User: A lone cysteine sits on the long, largely hydrophobic helical face of my target, a DNA-packaging protein from Enterobacteriaceae. A 79-residue minibinder lays two helices along that face.

Target: MSIYLNKKDMAASLHISVQAFDKWGVEPSERRGREALYDVRSVLNNRLLYQGDAQKKESTGEELDEDIKFERHRLLKAQADELERENARKEALLVDTAFCTFVLIKITGEVASILDTIPLAYQRKFPGLEKRHIDHLKNEIIKARNIAAKTGDLVPSLLNEYLNSTDK

Starting binder: DADASREIIAPLRIAKAKLDPLEDILLERAARNPGLGPIIQILIRIVRRLERALDDLIRLVRELAEAARRRDDDDDDDD

Backbone model:
Amino acid sequence: MSIYLNKKDMAASLHISVQAFDKWGVEPSERRGREALYDVRSVLNNRLLYQGDAQKKESTGEELDEDIKFERHRLLKAQADELERENARKEALLVDTAFCTFVLIKITGEVASILDTIPLAYQRKFPGLEKRHIDHLKNEIIKARNIAAKTGDLVPSLLNEYLNSTDK
Amino acid sequence: DADASREIIAPLRIAKAKLDPLEDILLERAARNPGLGPIIQILIRIVRRLERALDDLIRLVRELAEAARRRDDDDDDDD
Repeated sequence: MSIYLNKKDMAASLHISVQAFDKWGVEPSERRGREALYDVRSVLNNRLLYQGDAQKKESTGEELDEDIKFERHRLLKAQADELERENARKEALLVDTAFCTFVLIKITGEVASILDTIPLAYQRKFPGLEKRHIDHLKNEIIKARNIAAKTGDLVPSLLNEYLNSTDK
Repeated sequence: DADASREIIAPLRIAKAKLDPLEDILLERAARNPGLGPIIQILIRIVRRLERALDDLIRLVRELAEAARRRDDDDDDDD
């Protein structure tokens, strides 16, 4: 399985600056639109070959080649495992967000529907009440309905925005 | 008249009861996912404000029903 990262993510994974990564001279493995994608194996091979040239005389070529292959495999496996854990975490957060959003919208909509029925039901039960008392009840219901509408209309978008911003 | 106000209060109590599982769900998710904590606290505050508004409405309906009973008792003074 090949692992591709953009330049920013690759440099971050290697704990170096983007400028330092650029100095390594690694060619992108793939391009998607304007974004260059780098294969982890290709990046590590480039770096190990650079260091291997400096130390080649002190080690046998076959032993050094096997050490490079072992370290490359170990690093690739560790990076793949970390990406899999992060993807599973992101998927769990998306499911939690979608569930909370759905429940929030559904319950606050049911509350709003109940509130909409109260003024007429009250006027039918108590037709002798003064208009000022009915208007007061309507105003208090509008306050509660506005709270429910704010919850149902805006909060799902805020949850999605927060979750997306914490990915980075 | 007291029975009539209970008929109006029952839907308000149903609306309030629907909010109980929502707060429980939000608290559970905040415990499981600490990164969502700040946003979930905002949501819990809104849910609690709505619960308080529903309590205030129930209290208002009782007050209006009481006022209607007092008005009926005073109508025999109309000359």

How far can I trust what you say about changes to this binder?

Advisor: Every structure and outcome here is a computed prediction, plausible but unverified by measurement. Each trial is compared with the incumbent, the best design up to that point.

User: Does the binder gain or lose affinity with Leu50Ser?

Advisor: It is predicted to lose affinity. Leu50, on the binder's second helix, rests against the target's Val111, Ala144, Ile147 and Ala148. Serine yields no reliable bound structure, perhaps because it is too short to reach across this patch.

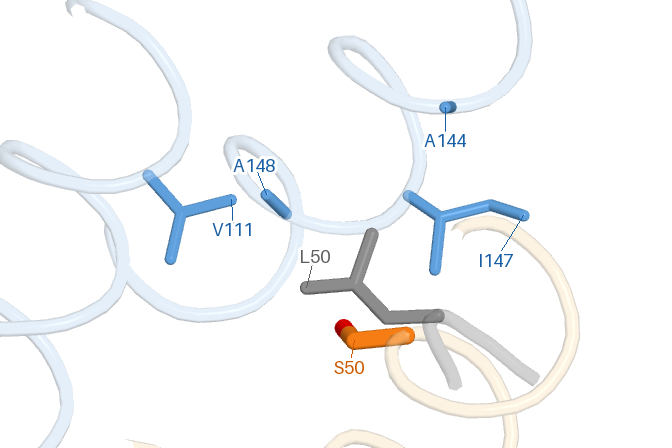
Leu50Ser by the target's Val111, Ala144, Ile147 and Ala148, with the old side chain gray, the new one orange and target residues blue. In every panel, a dashed line is a polar contact in that particular model; the text follows the consensus of the predictions, so the two can differ.

User: Should I worry about Leu50Gln?

Advisor: No, it is expected to enhance binding greatly. Glutamine gives up some of leucine's packing but still touches the target's Ile147 and hydrogen-bonds to the backbone of Ala144. The binder's Leu54 also gains contact with the target's Leu115. Glutamine probably succeeds by having the reach to place a polar group where serine cannot. This variant becomes the incumbent.

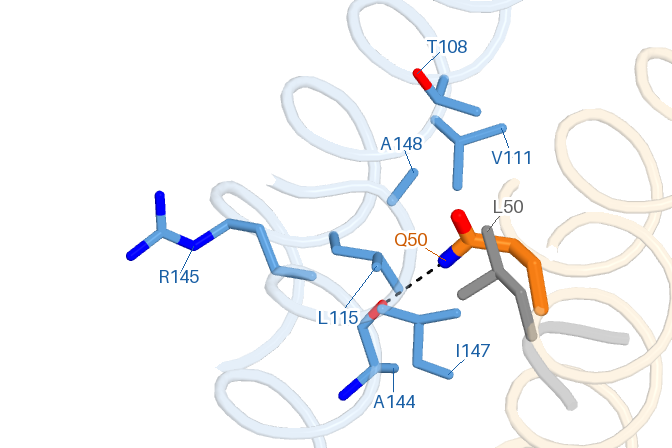
Leu50Gln among the target's Val111, Leu115, Ala144, Ile147 and Ala148.

User: How would you categorise Asn33Asp?

Advisor: As strongly affinity-reducing in the prediction. Asn33, in the loop between the binder's helices, hydrogen-bonds to the target's Asp96. With aspartate, the model cannot place the binder with confidence. Replacing a hydrogen-bond donor with a negative charge likely sets up repulsion with Asp96.

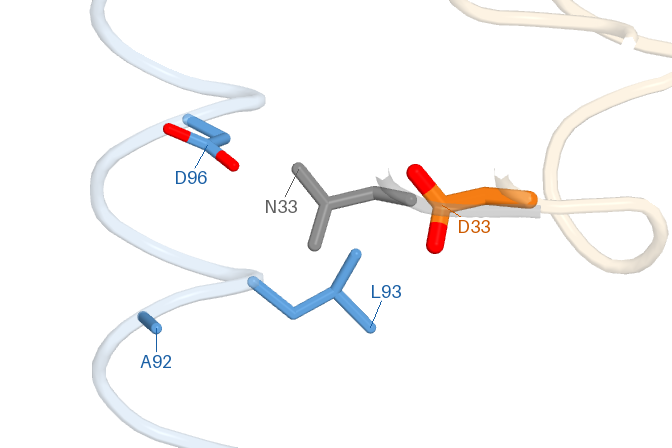
Asn33Asp near the target's Leu93 and Asp96.

User: Does Arg29Gln damage the interface?

Advisor: Yes, predicted binding suffers badly. Arg29, late in the binder's first helix, forms a salt bridge with the target's Asp96 and lies against Phe99 and Cys100, the lone cysteine. Of these, the shorter, neutral glutamine keeps only Cys100, which suggests that both charge and length count.

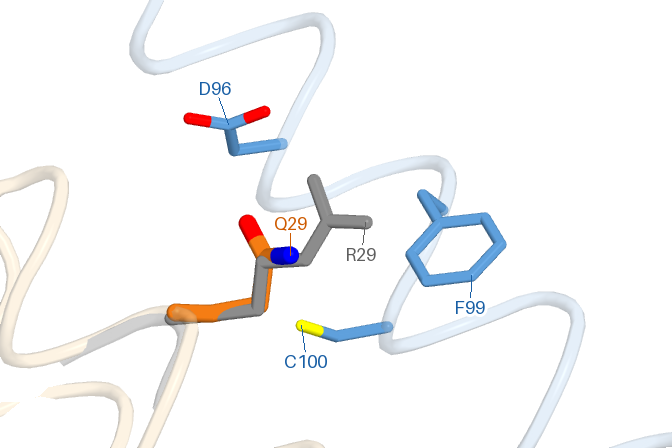
Arg29Gln with the target's Asp96, Phe99 and Cys100.

User: Could Leu22Ile boost binding?

Advisor: No, it is predicted to reduce binding sharply. Leu22, on the first helix, meets the target's Val103, Leu104 and Ile107. Isoleucine loses Val103, and the binder's Leu19 comes away from the target's Val111. Branching closer to the backbone may disturb how the helix sits, even with size unchanged.

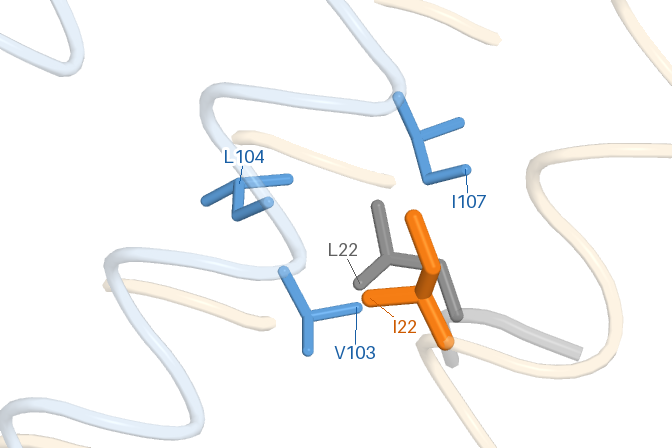
Leu22Ile against the target's Val103, Leu104 and Ile107.

User: Does Leu57Met compromise recognition of the target?

Advisor: Yes, predicted recognition is severely compromised. Leu57, on the second helix, nestles against the target's Glu140 and Ile141. Methionine leaves no dependable complex to inspect, so I can only infer that a compact, branched side chain fits better than a long, flexible one.

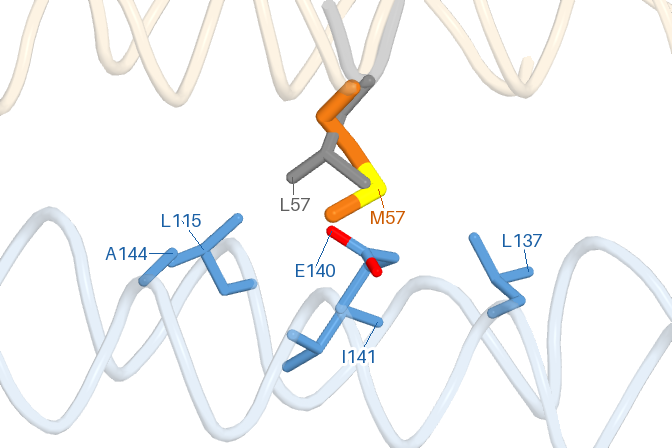
Leu57Met near the target's Leu137, Glu140 and Ile141.

User: Is affinity gained or lost with Arg49Ile?

Advisor: Much is lost, the model predicts. Arg49, on the second helix, leans on the target's Ile147. Isoleucine might seem a natural partner there, yet no convincing binding arrangement emerges. That one contact does not explain so large an effect.

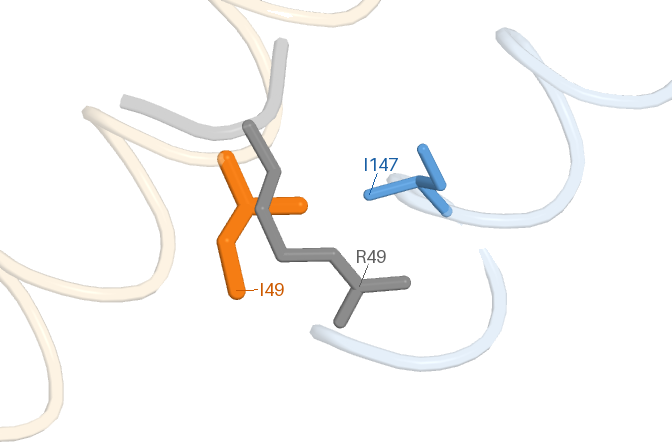
Arg49Ile beside the target's Ile147.

User: Is Leu64Gln cause for concern?

Advisor: Yes, binding is predicted to worsen greatly. Leu64, far along the second helix, sits against the target's Tyr122 and His133, and the binder's backbone at 64 and 65 hydrogen-bonds to Tyr122. Glutamine touches both rings and bonds to Tyr122, but the backbone bond from Ala65 disappears. A polar side chain may suit this aromatic niche poorly.

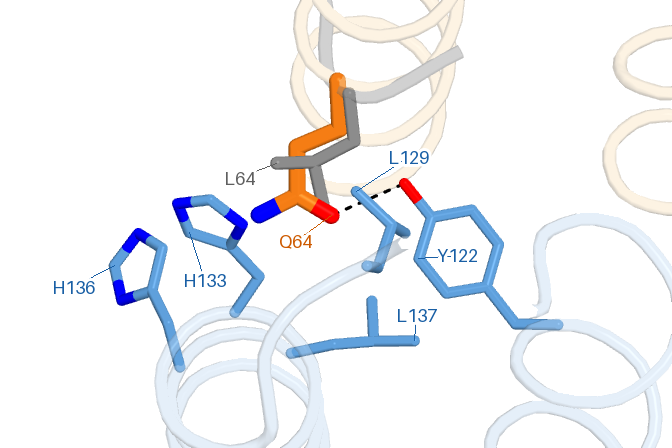
Leu64Gln with the target's Tyr122, Leu129 and His133.

User: Which category does Ile8His fall into?

Advisor: Affinity-reducing, by a large predicted margin. Ile8, early in the first helix, contacts the target's Ile118, Tyr122, Lys125 and Phe126. Histidine loses Ile118, and the binder's Ala4 parts from Phe126. A flat, polar ring probably fills this greasy corner less well.

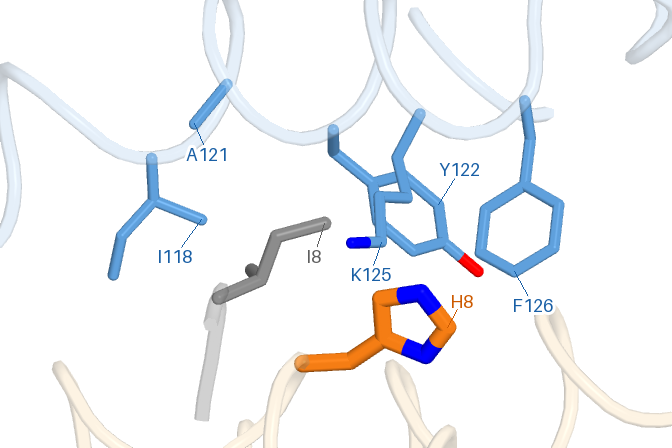
Ile8His among the target's Ile118, Tyr122, Lys125 and Phe126.

User: Would Ala4Leu harm the interface?

Advisor: Yes, binding is expected to suffer. The binder's Ala4 tucks against the target's Lys125 and Phe126. Leucine keeps only Phe126, while the binder's Ile8 loses both. The extra bulk seems to prop the start of the helix away from the target.

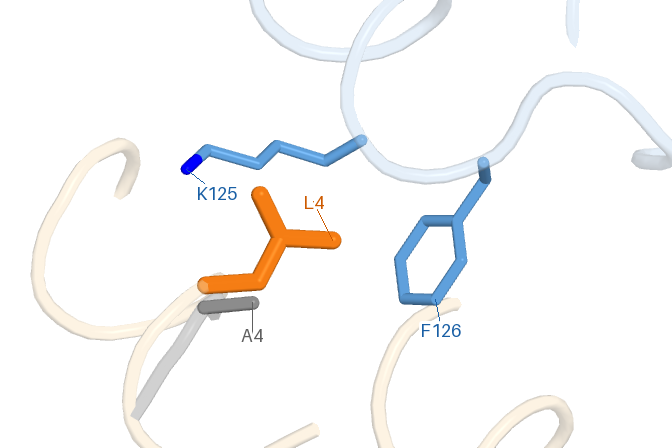
Ala4Leu next to the target's Lys125 and Phe126.

User: Might Ala65Lys strengthen binding?

Advisor: No, the modelled binding is weaker. Besides its backbone bond to the target's Tyr122, the binder's Ala65 touches Phe126. Lysine only grazes the two rings, suggesting that a small side chain lets the helix approach more closely.

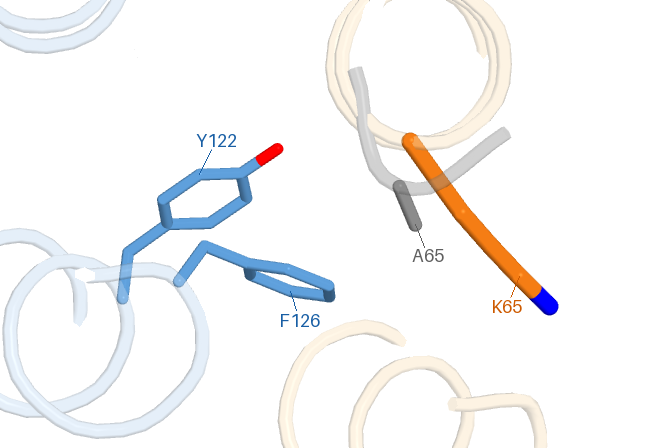
Ala65Lys by the target's Tyr122 and Phe126.

User: Is recognition compromised by Leu64Glu?

Advisor: Yes, heavily, according to the prediction. Glutamate still lies against the target's Tyr122 and hydrogen-bonds to His133, but the backbone bonds from binder positions 64 and 65 to Tyr122 are gone. As with glutamine, polar bonding apparently cannot make up for losing leucine's hydrophobic fit.

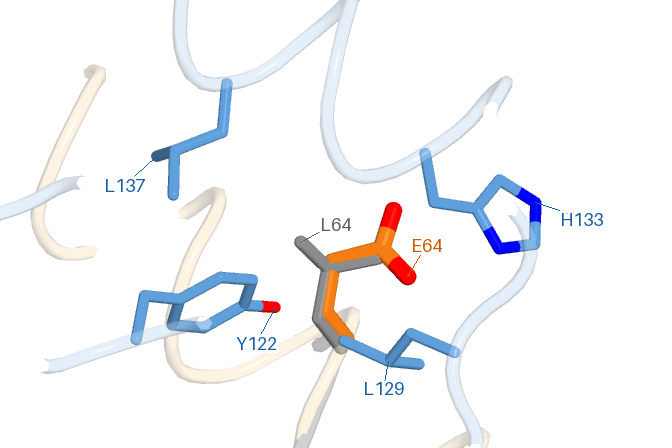
Leu64Glu with the target's Tyr122, His133 and Leu137.

User: Does Leu64Trp gain or lose affinity?

Advisor: It loses a great deal of predicted affinity. Where leucine fits against the target's Tyr122 and His133, tryptophan gives no trustworthy docked structure. Its double ring is probably too large for the space.

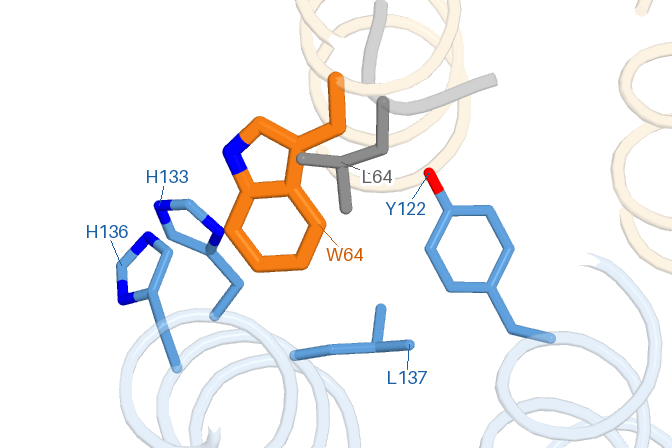
Leu64Trp near the target's Tyr122, His133 and His136.

User: Should Ile39Met worry me?

Advisor: Yes, binding is expected to worsen. Ile39, early in the second helix, touches the target's Leu159, whereas methionine reaches Thr97 and Leu158 instead. Far away, the binder's Glu7 stops packing against the target's Lys125. These shifts offer no clear explanation.

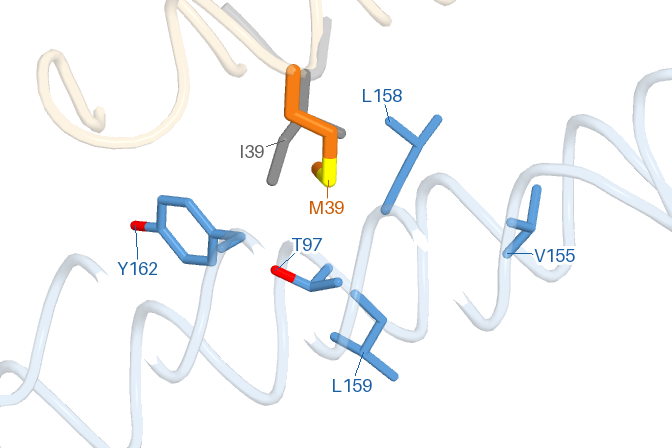
Ile39Met among the target's Thr97, Leu158 and Leu159.

User: How would you classify Ala15Pro?

Advisor: As strongly affinity-reducing in the model. Ala15, midway along the first helix, fits closely against the target's Val111 and Ile114. With proline, the binder's placement becomes uncertain. Proline cannot donate the backbone hydrogen bond a helix needs, so it likely distorts this one.

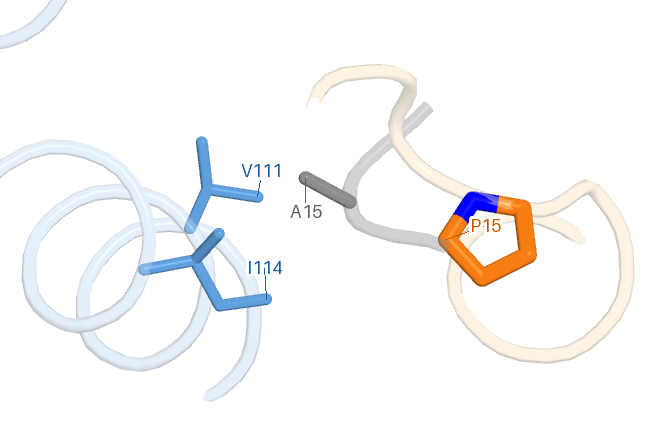
Ala15Pro laid onto the earlier design's pose, beside the target's Val111 and Ile114.

User: Does Leu64Ile hurt the interface?

Advisor: Yes, computed binding suffers, though less than with the other changes at this position. Isoleucine keeps the target's Tyr122 and His133 and adds Leu129, while a backbone bond to Tyr122 shifts from binder position 64 to Val61. Being hydrophobic and leucine-sized probably limits the damage, but shape still seems to matter.

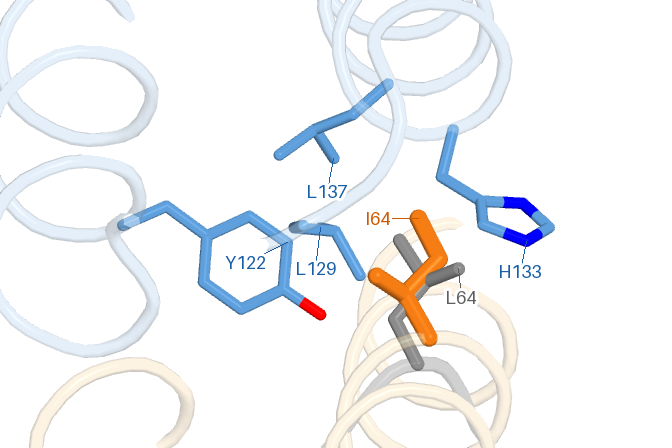
Leu64Ile with the target's Tyr122, Leu129 and His133.

User: Could Leu26Phe boost binding?

Advisor: Yes, it is predicted to. Leu26, on the first helix, touches only the target's Cys100, whereas phenylalanine spans Cys100 and Leu104. The binder's Leu22 lets go of the target's Val103 and Leu104, but the binder's Leu36, Leu43 and Ile46 gain contact with the target's Thr97, Cys100 and Leu104, respectively. The larger ring seems to fill spare room and help seat the second helix. The change is carried forward.

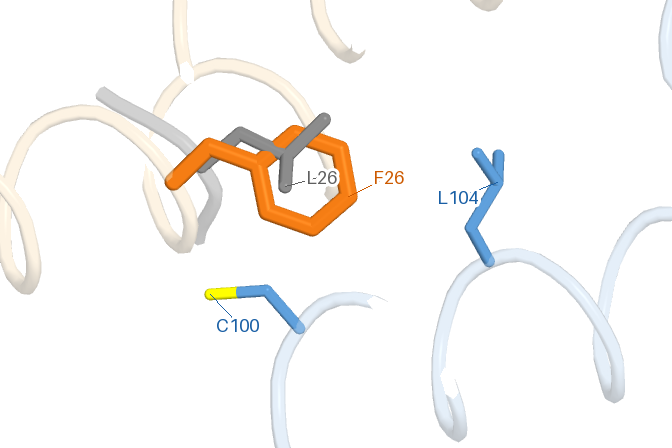
Leu26Phe against the target's Cys100 and Leu104.

User: Which design comes out best overall?

Advisor: The one combining Leu50Gln and Leu26Phe. It is predicted to bind far better than the start, with a confidently modelled interface.

Final binder: DADASREIIAPLRIAKAKLDPLEDIFLERAARNPGLGPIIQILIRIVRRQERALDDLIRLVRELAEAARRRDDDDDDDD

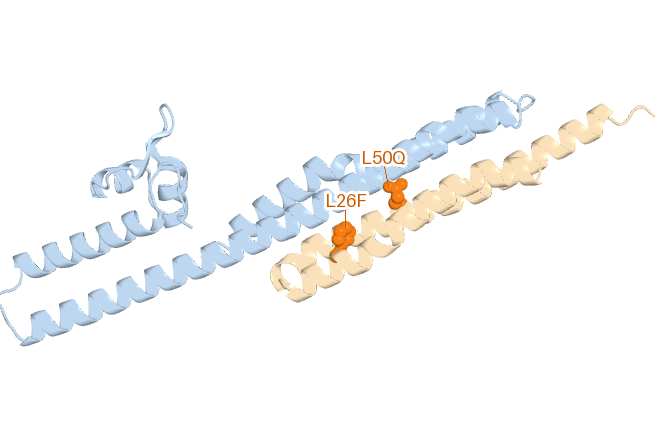
The whole final complex, with the target pale blue, the binder pale orange and the side chains that differ from the start as orange spheres.

User: So what does this target want from a binder?

Advisor: The predictions favor a closely fitted hydrophobic surface with a few well-placed polar groups. Near the binder's loop, they favor an aromatic ring at 26 over the target's Cys100 and Leu104, with Arg29 and neutral Asn33 facing the target's Asp96. At 50, they favor glutamine, long enough to hydrogen-bond to the backbone of the target's Ala144.

The binder's Ile8, Leu22, Ile39, Leu57 and Leu64 supply shape-specific packing, and each outperforms the replacements tried. Arg49 is also worth keeping, though the reason is unclear. Small alanines suit binder positions 4, 15 and 65, where the helices run close to the target.

The predictions argue against negative charge beside the target's Asp96, serine at binder position 50, proline within the first helix, and polar or oversized side chains crowding the target's Tyr122 and Phe126.